# A minibinder against bacterial enoyl-(acyl carrier protein) reductase

The binder covers a surface of bacterial enoyl-(acyl carrier protein) reductase made of two neighboring parts: a strand at the start of the target chain, with the loop that follows it, and a helix further along, which also runs into a loop. The complexes described here are computer models, and every binding outcome is predicted from them, with nothing measured.

Target sequence: MTSNTIMPGPTLSENVYQIIDRLFPDDLPFSEKENQFMAANLPQSELQRFIRPFEIGRLVAFLSSPYATAFKGSPIRMDGGMVPTIF

Starting binder, 67 residues: PNERVFKFRVINNFGFDKADTITALLEALEDAKDFVLLDGYAFDVEPDDDDDDDDDVTTYLVKIRPI

Folding the sequences together gives this model.
Amino acid sequence: MTSNTIMPGPTLSENVYQIIDRLFPDDLPFSEKENQFMAANLPQSELQRFIRPFEIGRLVAFLSSPYATAFKGSPIRMDGGMVPTIF
Amino acid sequence: PNERVFKFRVINNFGFDKADTITALLEALEDAKDFVLLDGYAFDVEPDDDDDDDDDVTTYLVKIRPI
Repeated sequence: MTSNTIMPGPTLSENVYQIIDRLFPDDLPFSEKENQFMAANLPQSELQRFIRPFEIGRLVAFLSSPYATAFKGSPIRMDGGMVPTIF
Repeated sequence: PNERVFKFRVINNFGFDKADTITALLEALEDAKDFVLLDGYAFDVEPDDDDDDDDDVTTYLVKIRPI
């Protein structure tokens, strides 16, 4: 059994989507609502958007493949640049 | 059986709905089959409630078996 650890940053769930959607005018597309929310509340993020669950899923798919056998018990941060250190 | 099991620990999940997360993982695995040479395999994703997880860690089991 291979056990890797994924450390995502802020990630979009249905609950988070609804909170953000309600905070901004209805005539803004969600991508703009999200960007404004990130700029105001999480300016430290380089990505300036929420990570999507499918992005985590793609990493899990890769780590489960024969192409990733060198990853053994690895910590993998995918936080969109929220943490400014490499360790 | 020929089942492979991978364990993934997701930290700082910021209010992840487990069902939404499982759905997204299955969808991503189906989308990625051709890229990672997993065509001809079936996937299942379960939360691993037997682990001693704390509040900000969720563990998932990804099970991969030939069809």

Target residues are always labeled as such; all others belong to the binder. In the starting design, the binder's first strand pairs with the target strand through backbone hydrogen bonds from K7, R9 and I11, while F6 and F8 reach toward the target helix. F14 and F16 lie against the target loop at G9 to T11. On the binder's helix, A24, L25 and A28 face target P53, I56 and G57, and beyond it L37 meets target Y67.

Each candidate is made from the working design, the best one so far, and is compared with it.

## The paired strands and their surroundings

F6V+K7R+I64V comes out about level with the working design in the prediction. On the first strand, the smaller V6 keeps target S64 but gives up target T2. R7 lies against target M1 and S3 without the backbone bonds K7 made, and R9 gains a hydrogen bond to target T5. Position 64, on the third strand, only grazes target S64 either way. Gains and losses may cancel, and nothing is kept.

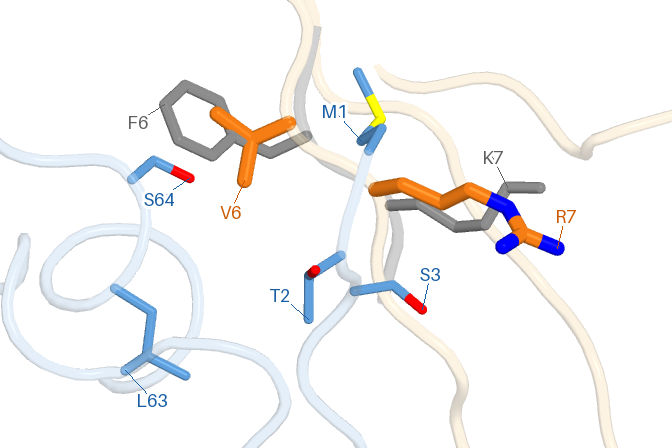
K7R and F6V beside target M1, T2, S3 and S64, with old side chains in gray, new ones in orange and target residues in blue. The close-ups each come from a single predicted structure, whose polar contacts are dashed; the text goes by what most predictions agree on, which may be fewer bonds.

With R9Q+V10Y, the prediction is essentially unchanged. Q9 keeps the backbone bond to target I6 but loses the one to target N4, and Y10 rests on target P8 as valine did. The binder shifts, bringing K7 to target T5 and I6, and F8 to target P8. The strand seems to rearrange without net benefit.

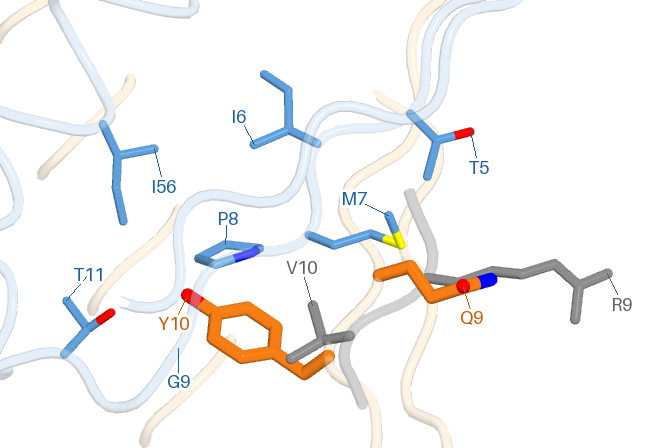
R9Q and V10Y near target T5, I6 and P8, with the old binder superimposed on the new pose.

R9M+A24G+L37D ends in a near tie. M9 preserves both backbone bonds and the contact with target T5, suggesting that arginine's charge is dispensable here. In the helix, G24 lacks the methyl group that rested on target P53, while D37 in the loop still meets target Y67.

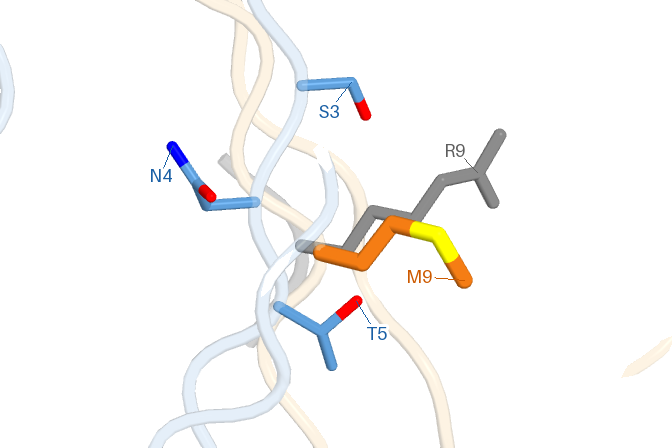
R9M next to target S3, N4 and T5.

K7R+F8S comes out behind in the prediction. The model cannot place this binder reliably, so its new contacts are unknown. F8 had its ring against target N4, V60 and L63, and a small, polar serine would leave that largely hydrophobic patch uncovered. Since K7R was tolerated earlier, F8S is the likelier cause.

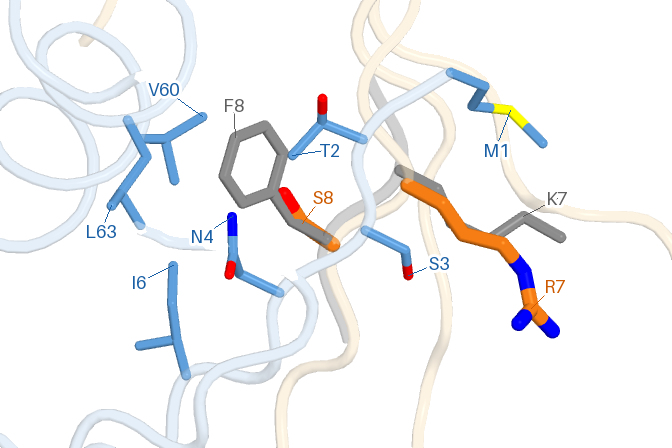
K7R and F8S with target M1, T2, N4, V60 and L63.

The prediction puts R9L+F14I+G15D behind the working design, and no dependable pose emerges. Previously R9 paired with the target strand, F14 covered target G9 and P10, and G15 made no lasting contact. Losing an aromatic ring against proline could matter, as could losing a flexible glycine in the loop, but the three replacements cannot be separated.

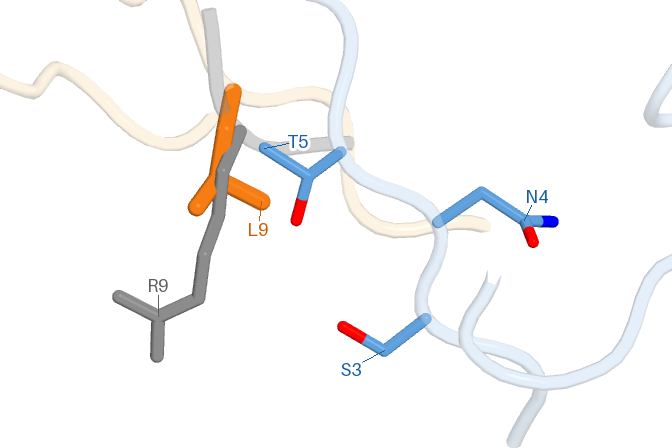
R9L near target S3, N4 and T5, with the candidate overlaid on the earlier pose.

K7H+F8D+L25H also falls behind, with its placement uncertain. Besides altering the paired strand at K7, it removes two hydrophobic contacts with the target helix: F8 against target V60 and L63, and L25 against target I56. Burying a charged aspartate where the ring sat would probably be costly.

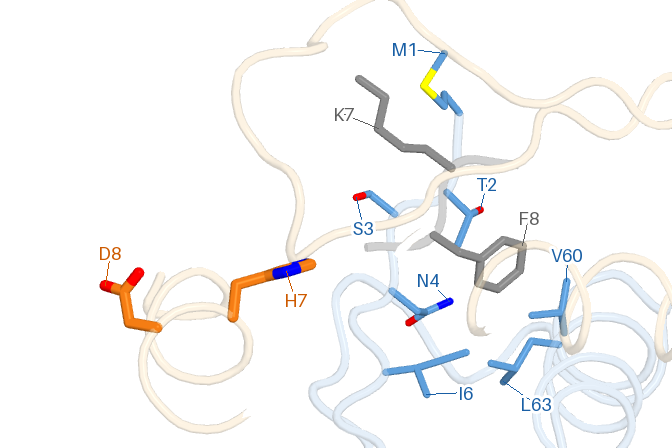
F8D and K7H, overlaid on the earlier pose, near target M1, N4, V60 and L63.

R9K+E30D comes out neither ahead nor behind. Lysine reproduces arginine's backbone bonds to target N4 and I6 and its contact with target T5. Helix position 30 has no steady partner with either acid. Both replacements preserve charge, and the starting sequence remains the working design.

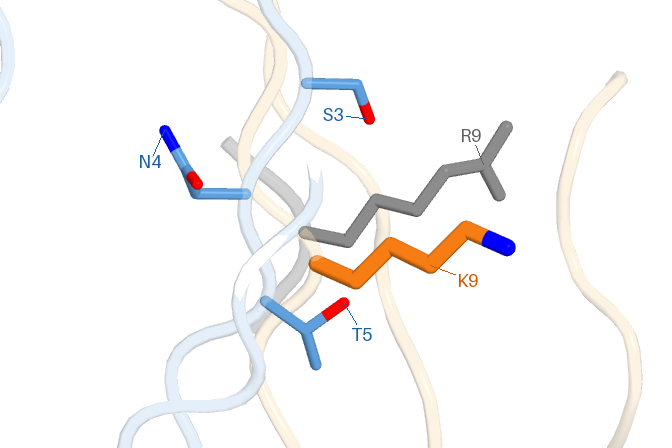
R9K alongside target S3, N4 and T5.

## The helix face and adjoining loops

L25N+A28V lands behind in the prediction, without a well-defined complex. These helix positions originally faced target I56 and G57. Asparagine puts a polar amide where leucine met a hydrophobic side chain, and valine is less suited to a helix than alanine. Either could contribute.

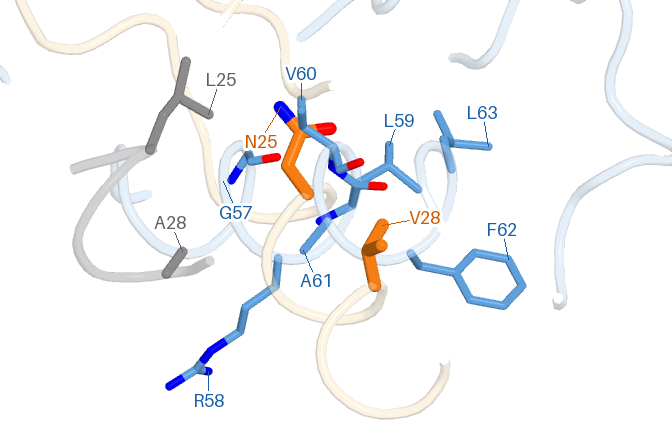
A28V and L25N, placed on the earlier pose, opposite target I56, G57, R58 and V60.

For F16Y+A28I, the predicted result is about even. I28 extends from target G57 to target F54 and R58, so there is room for more than alanine. In the loop, Y16 leaves target T11 and only brushes target S13. The broader helix contact may offset the loosened loop, and neither replacement is carried forward.

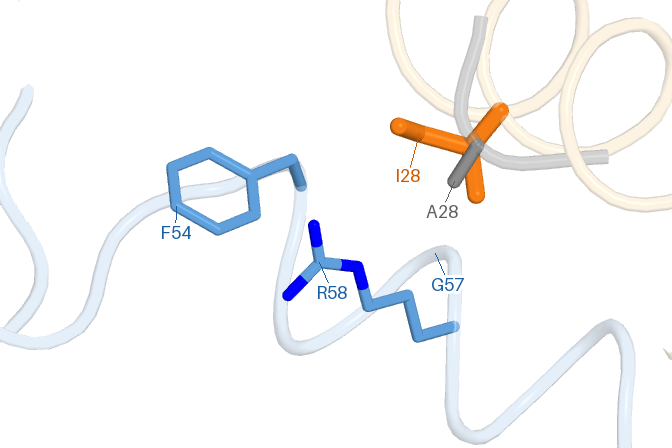
A28I facing target F54, G57 and R58.

F16L+A24V+L29T trails the working design in the prediction. Before the change, F16 lay on target T11, A24 lay on target P53, and L29 just reached target A61. No reliable pose is available to explain the result, though two more beta-branched residues might destabilize the binder's helix.

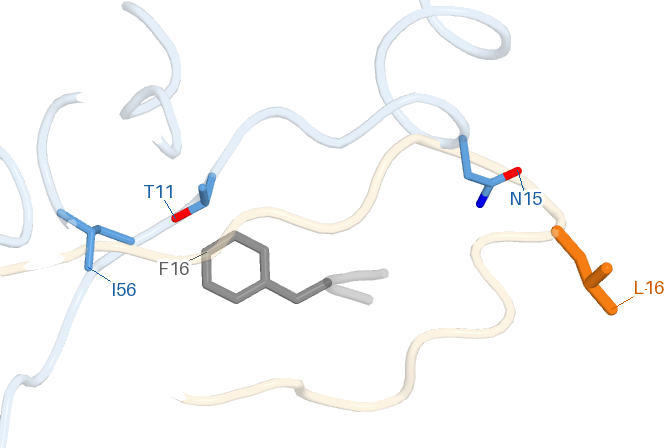
F16L near target T11, N15 and I56, with the candidate set onto the earlier pose.

I11V+V36F comes out far ahead in the prediction and becomes the working design. At the end of the binder's helix, V36 had only skimmed target A61, F62 and S65. The larger phenylalanine settles against all three, and neighboring L37 gains target P66. On the strand, V11 keeps the backbone bond to target I6 and the contact with target M7, but loses target T5. Filling the space at position 36 is the more plausible source of the gain, although neither replacement is tested alone.

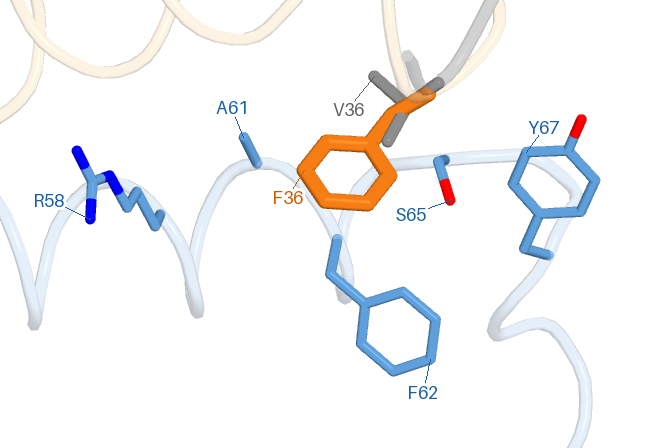
V36F with target A61, F62, S65 and Y67.

## Where the strands meet the target helix

F6V+G15K comes out behind the new working design. F6 had spanned target T2 and S64, whereas valine scarcely reaches the latter. K7 loses its backbone bond to target T2, though R4 gains a hydrogen bond to the backbone of target S64. K15 finds no steady partner. F6V appeared earlier in a level candidate, so its cost may depend on context, or the loop may need its glycine.

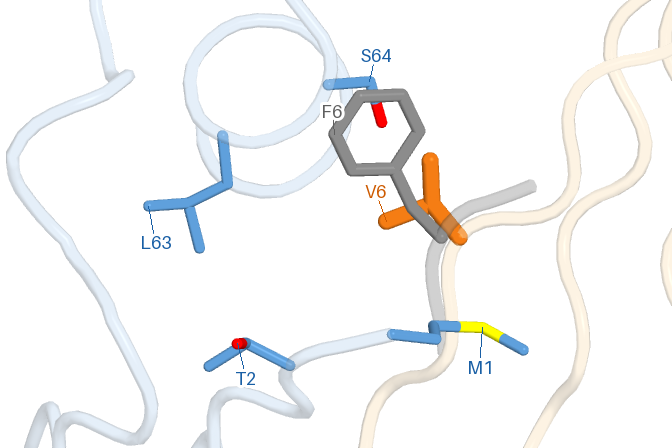
F6V near target M1, T2, L63 and S64.

The prediction places F6L+A28K far behind. L6 holds target S64 but not target T2, and K28 lies against target F54 instead of target G57. Isoleucine was tolerated at position 28, so bulk alone is an unlikely explanation. A positive charge near target R58 may be unfavorable, but the contacts do not clearly account for so large a drop.

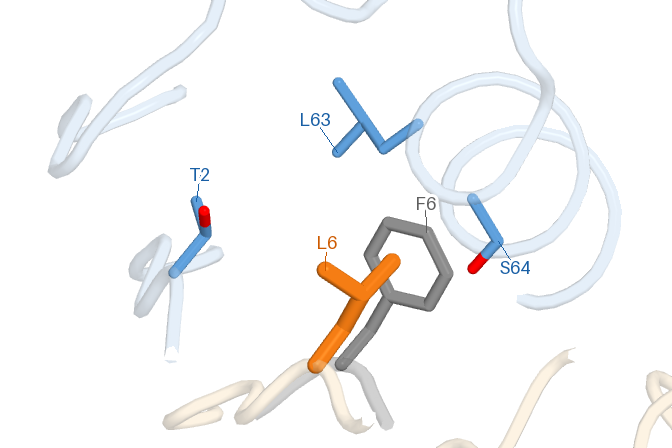
F6L beside target T2, L63 and S64.

R4V+V11A+F36N falls a long way behind, and the binder adopts a different pose. A11 no longer holds target I6 and M7, and N36 loses the contacts the ring made with target A61, F62 and S65. Strand position 4 remains at the fringe of target S64. Weakening two separate anchors at once probably explains the move.

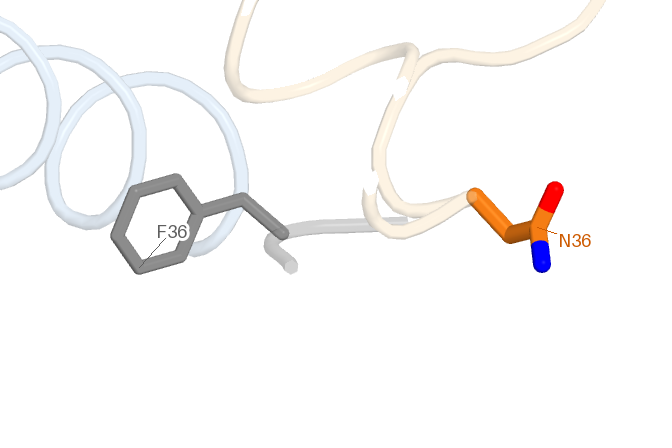
F36N with the old binder superimposed on the new pose and no target residues drawn.

With F6W+F8K, the candidate comes out far behind and has no trustworthy placement. Tryptophan adds bulk where F6 met target T2 and S64. Lysine brings a charge to the spot where, in the working design, F8 sits among target I6, V60 and L63. That mismatch fits the earlier serine and aspartate results, though W6 may share responsibility.

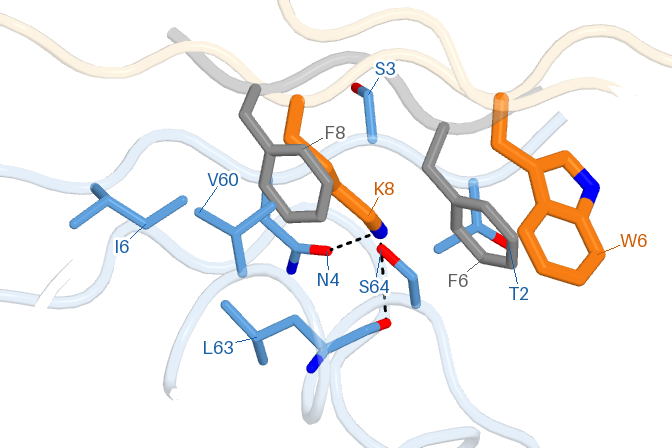
F8K and F6W with target T2, I6, V60, L63 and S64.

## The rim of the interface

T21L+F36Y moves ahead in the prediction, and both replacements are kept. T21 had no steady contact, while leucine reaches the hydrophobic target P53 and I56. At the other end of the binder's helix, Y36 retains target A61, F62 and S65 and adds target Y67. Coverage grows at both ends of the target helix, and either addition could be behind the gain.

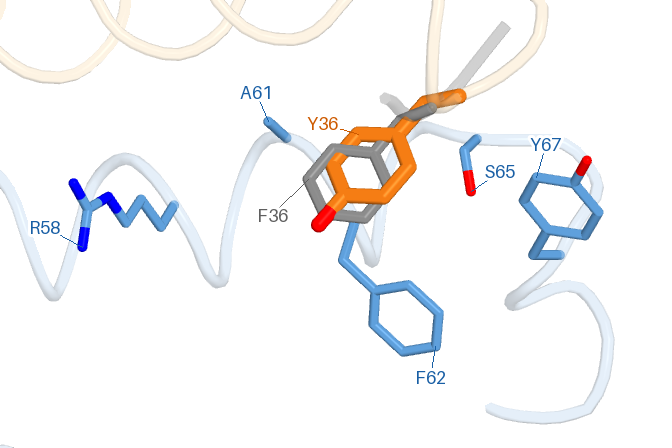
F36Y among target A61, F62, S65 and Y67.

K7R+V10I+A32Q comes out ahead, and all three join the working design. R7 keeps the backbone bonds to target T2 and N4 and adds a hydrogen bond to target S3. I10, one carbon larger than valine, touches target I6 as well as P8. On the helix, Q32 reaches target R58 where alanine had no steady partner, and L25 gains target G57. K7R appeared earlier in candidates that did not improve, so it cannot take the credit alone.

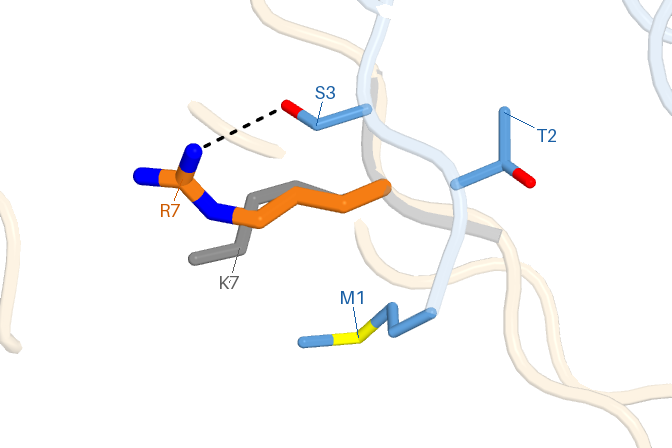
K7R next to target M1, T2 and S3.

F8S+F16Q drops far behind in the prediction. S8 makes only glancing contact with target I6, P8 and I56, leaving target V60 and L63. The binder shifts: L21 loses target I56, L25 moves onto it from target G57 and V60, and L29 picks up target V60. Q16 forms a hydrogen bond to the backbone of target T11 and touches target S13, which apparently cannot make up for the missing rings.

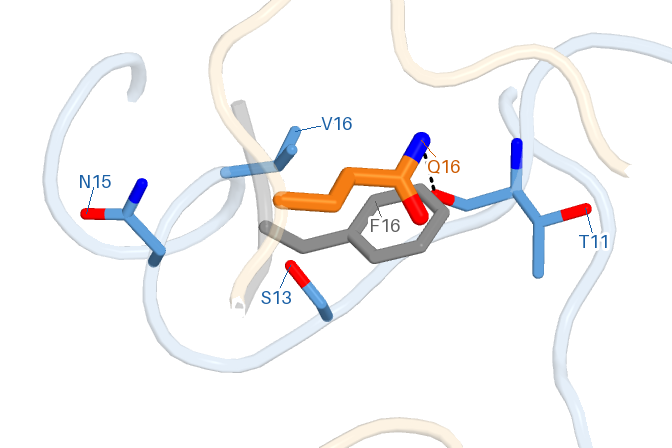
F16Q near target T11 and S13, with the old binder superimposed on the new pose.

N13P+K63T leaves the prediction about where it was and is not kept. Neither loop position 13 nor position 63 on the third strand has a steady target contact before or after, which is consistent with the lack of effect.

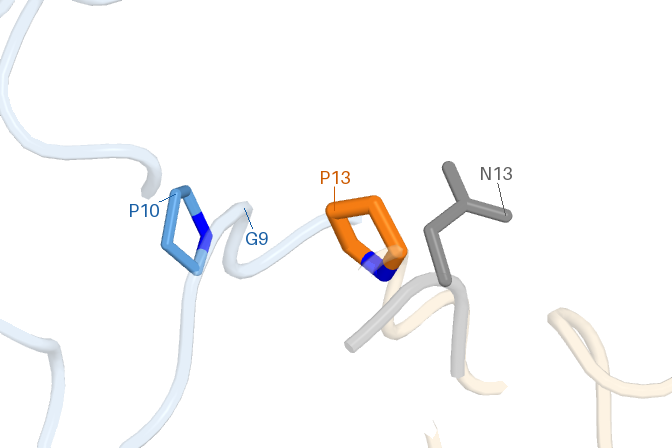
N13P near target G9 and P10.

## The whole interface

The best design carries K7R+V10I+I11V+T21L+A32Q+V36Y relative to the start. It comes out far ahead of the starting binder in the prediction, and its interface is modeled with confidence.

Final sequence: PNERVFRFRIVNNFGFDKADLITALLEALEDQKDFYLLDGYAFDVEPDDDDDDDDDVTTYLVKIRPI

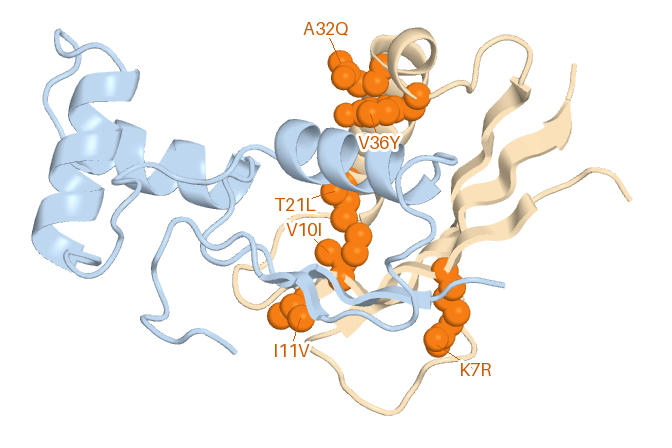
The final complex, with the target in pale blue, the binder in pale orange and side chains that differ from the start as orange spheres.

The predictions favor a binder strand that pairs with target T2, N4 and I6 through the backbone of positions 7, 9 and 11. Side chains have some latitude here, with arginine, lysine and methionine all preserving the pairing at position 9. The favored design uses R7 to hydrogen-bond to target S3 and I10 to cover target I6 and P8. It keeps phenylalanine at position 8, against target I6, V60 and L63, and at positions 6, 14 and 16.

Along the target helix, the predictions favor an aromatic ring at position 36, with tyrosine reaching target A61, F62, S65 and Y67. Leucines at 21, 25 and 29 cover the hydrophobic face, alanines at 24 and 28 fit against target P53 and G57, and Q32 lies along target R58.

The clearest thing to avoid is a polar or charged residue at position 8, since every candidate with one comes out behind. Polar replacements at 25 and 29, asparagine at 36, lysine at 28 and loss of G15 also appear only in candidates that fall behind, though always alongside other changes, so their individual effects remain inferences.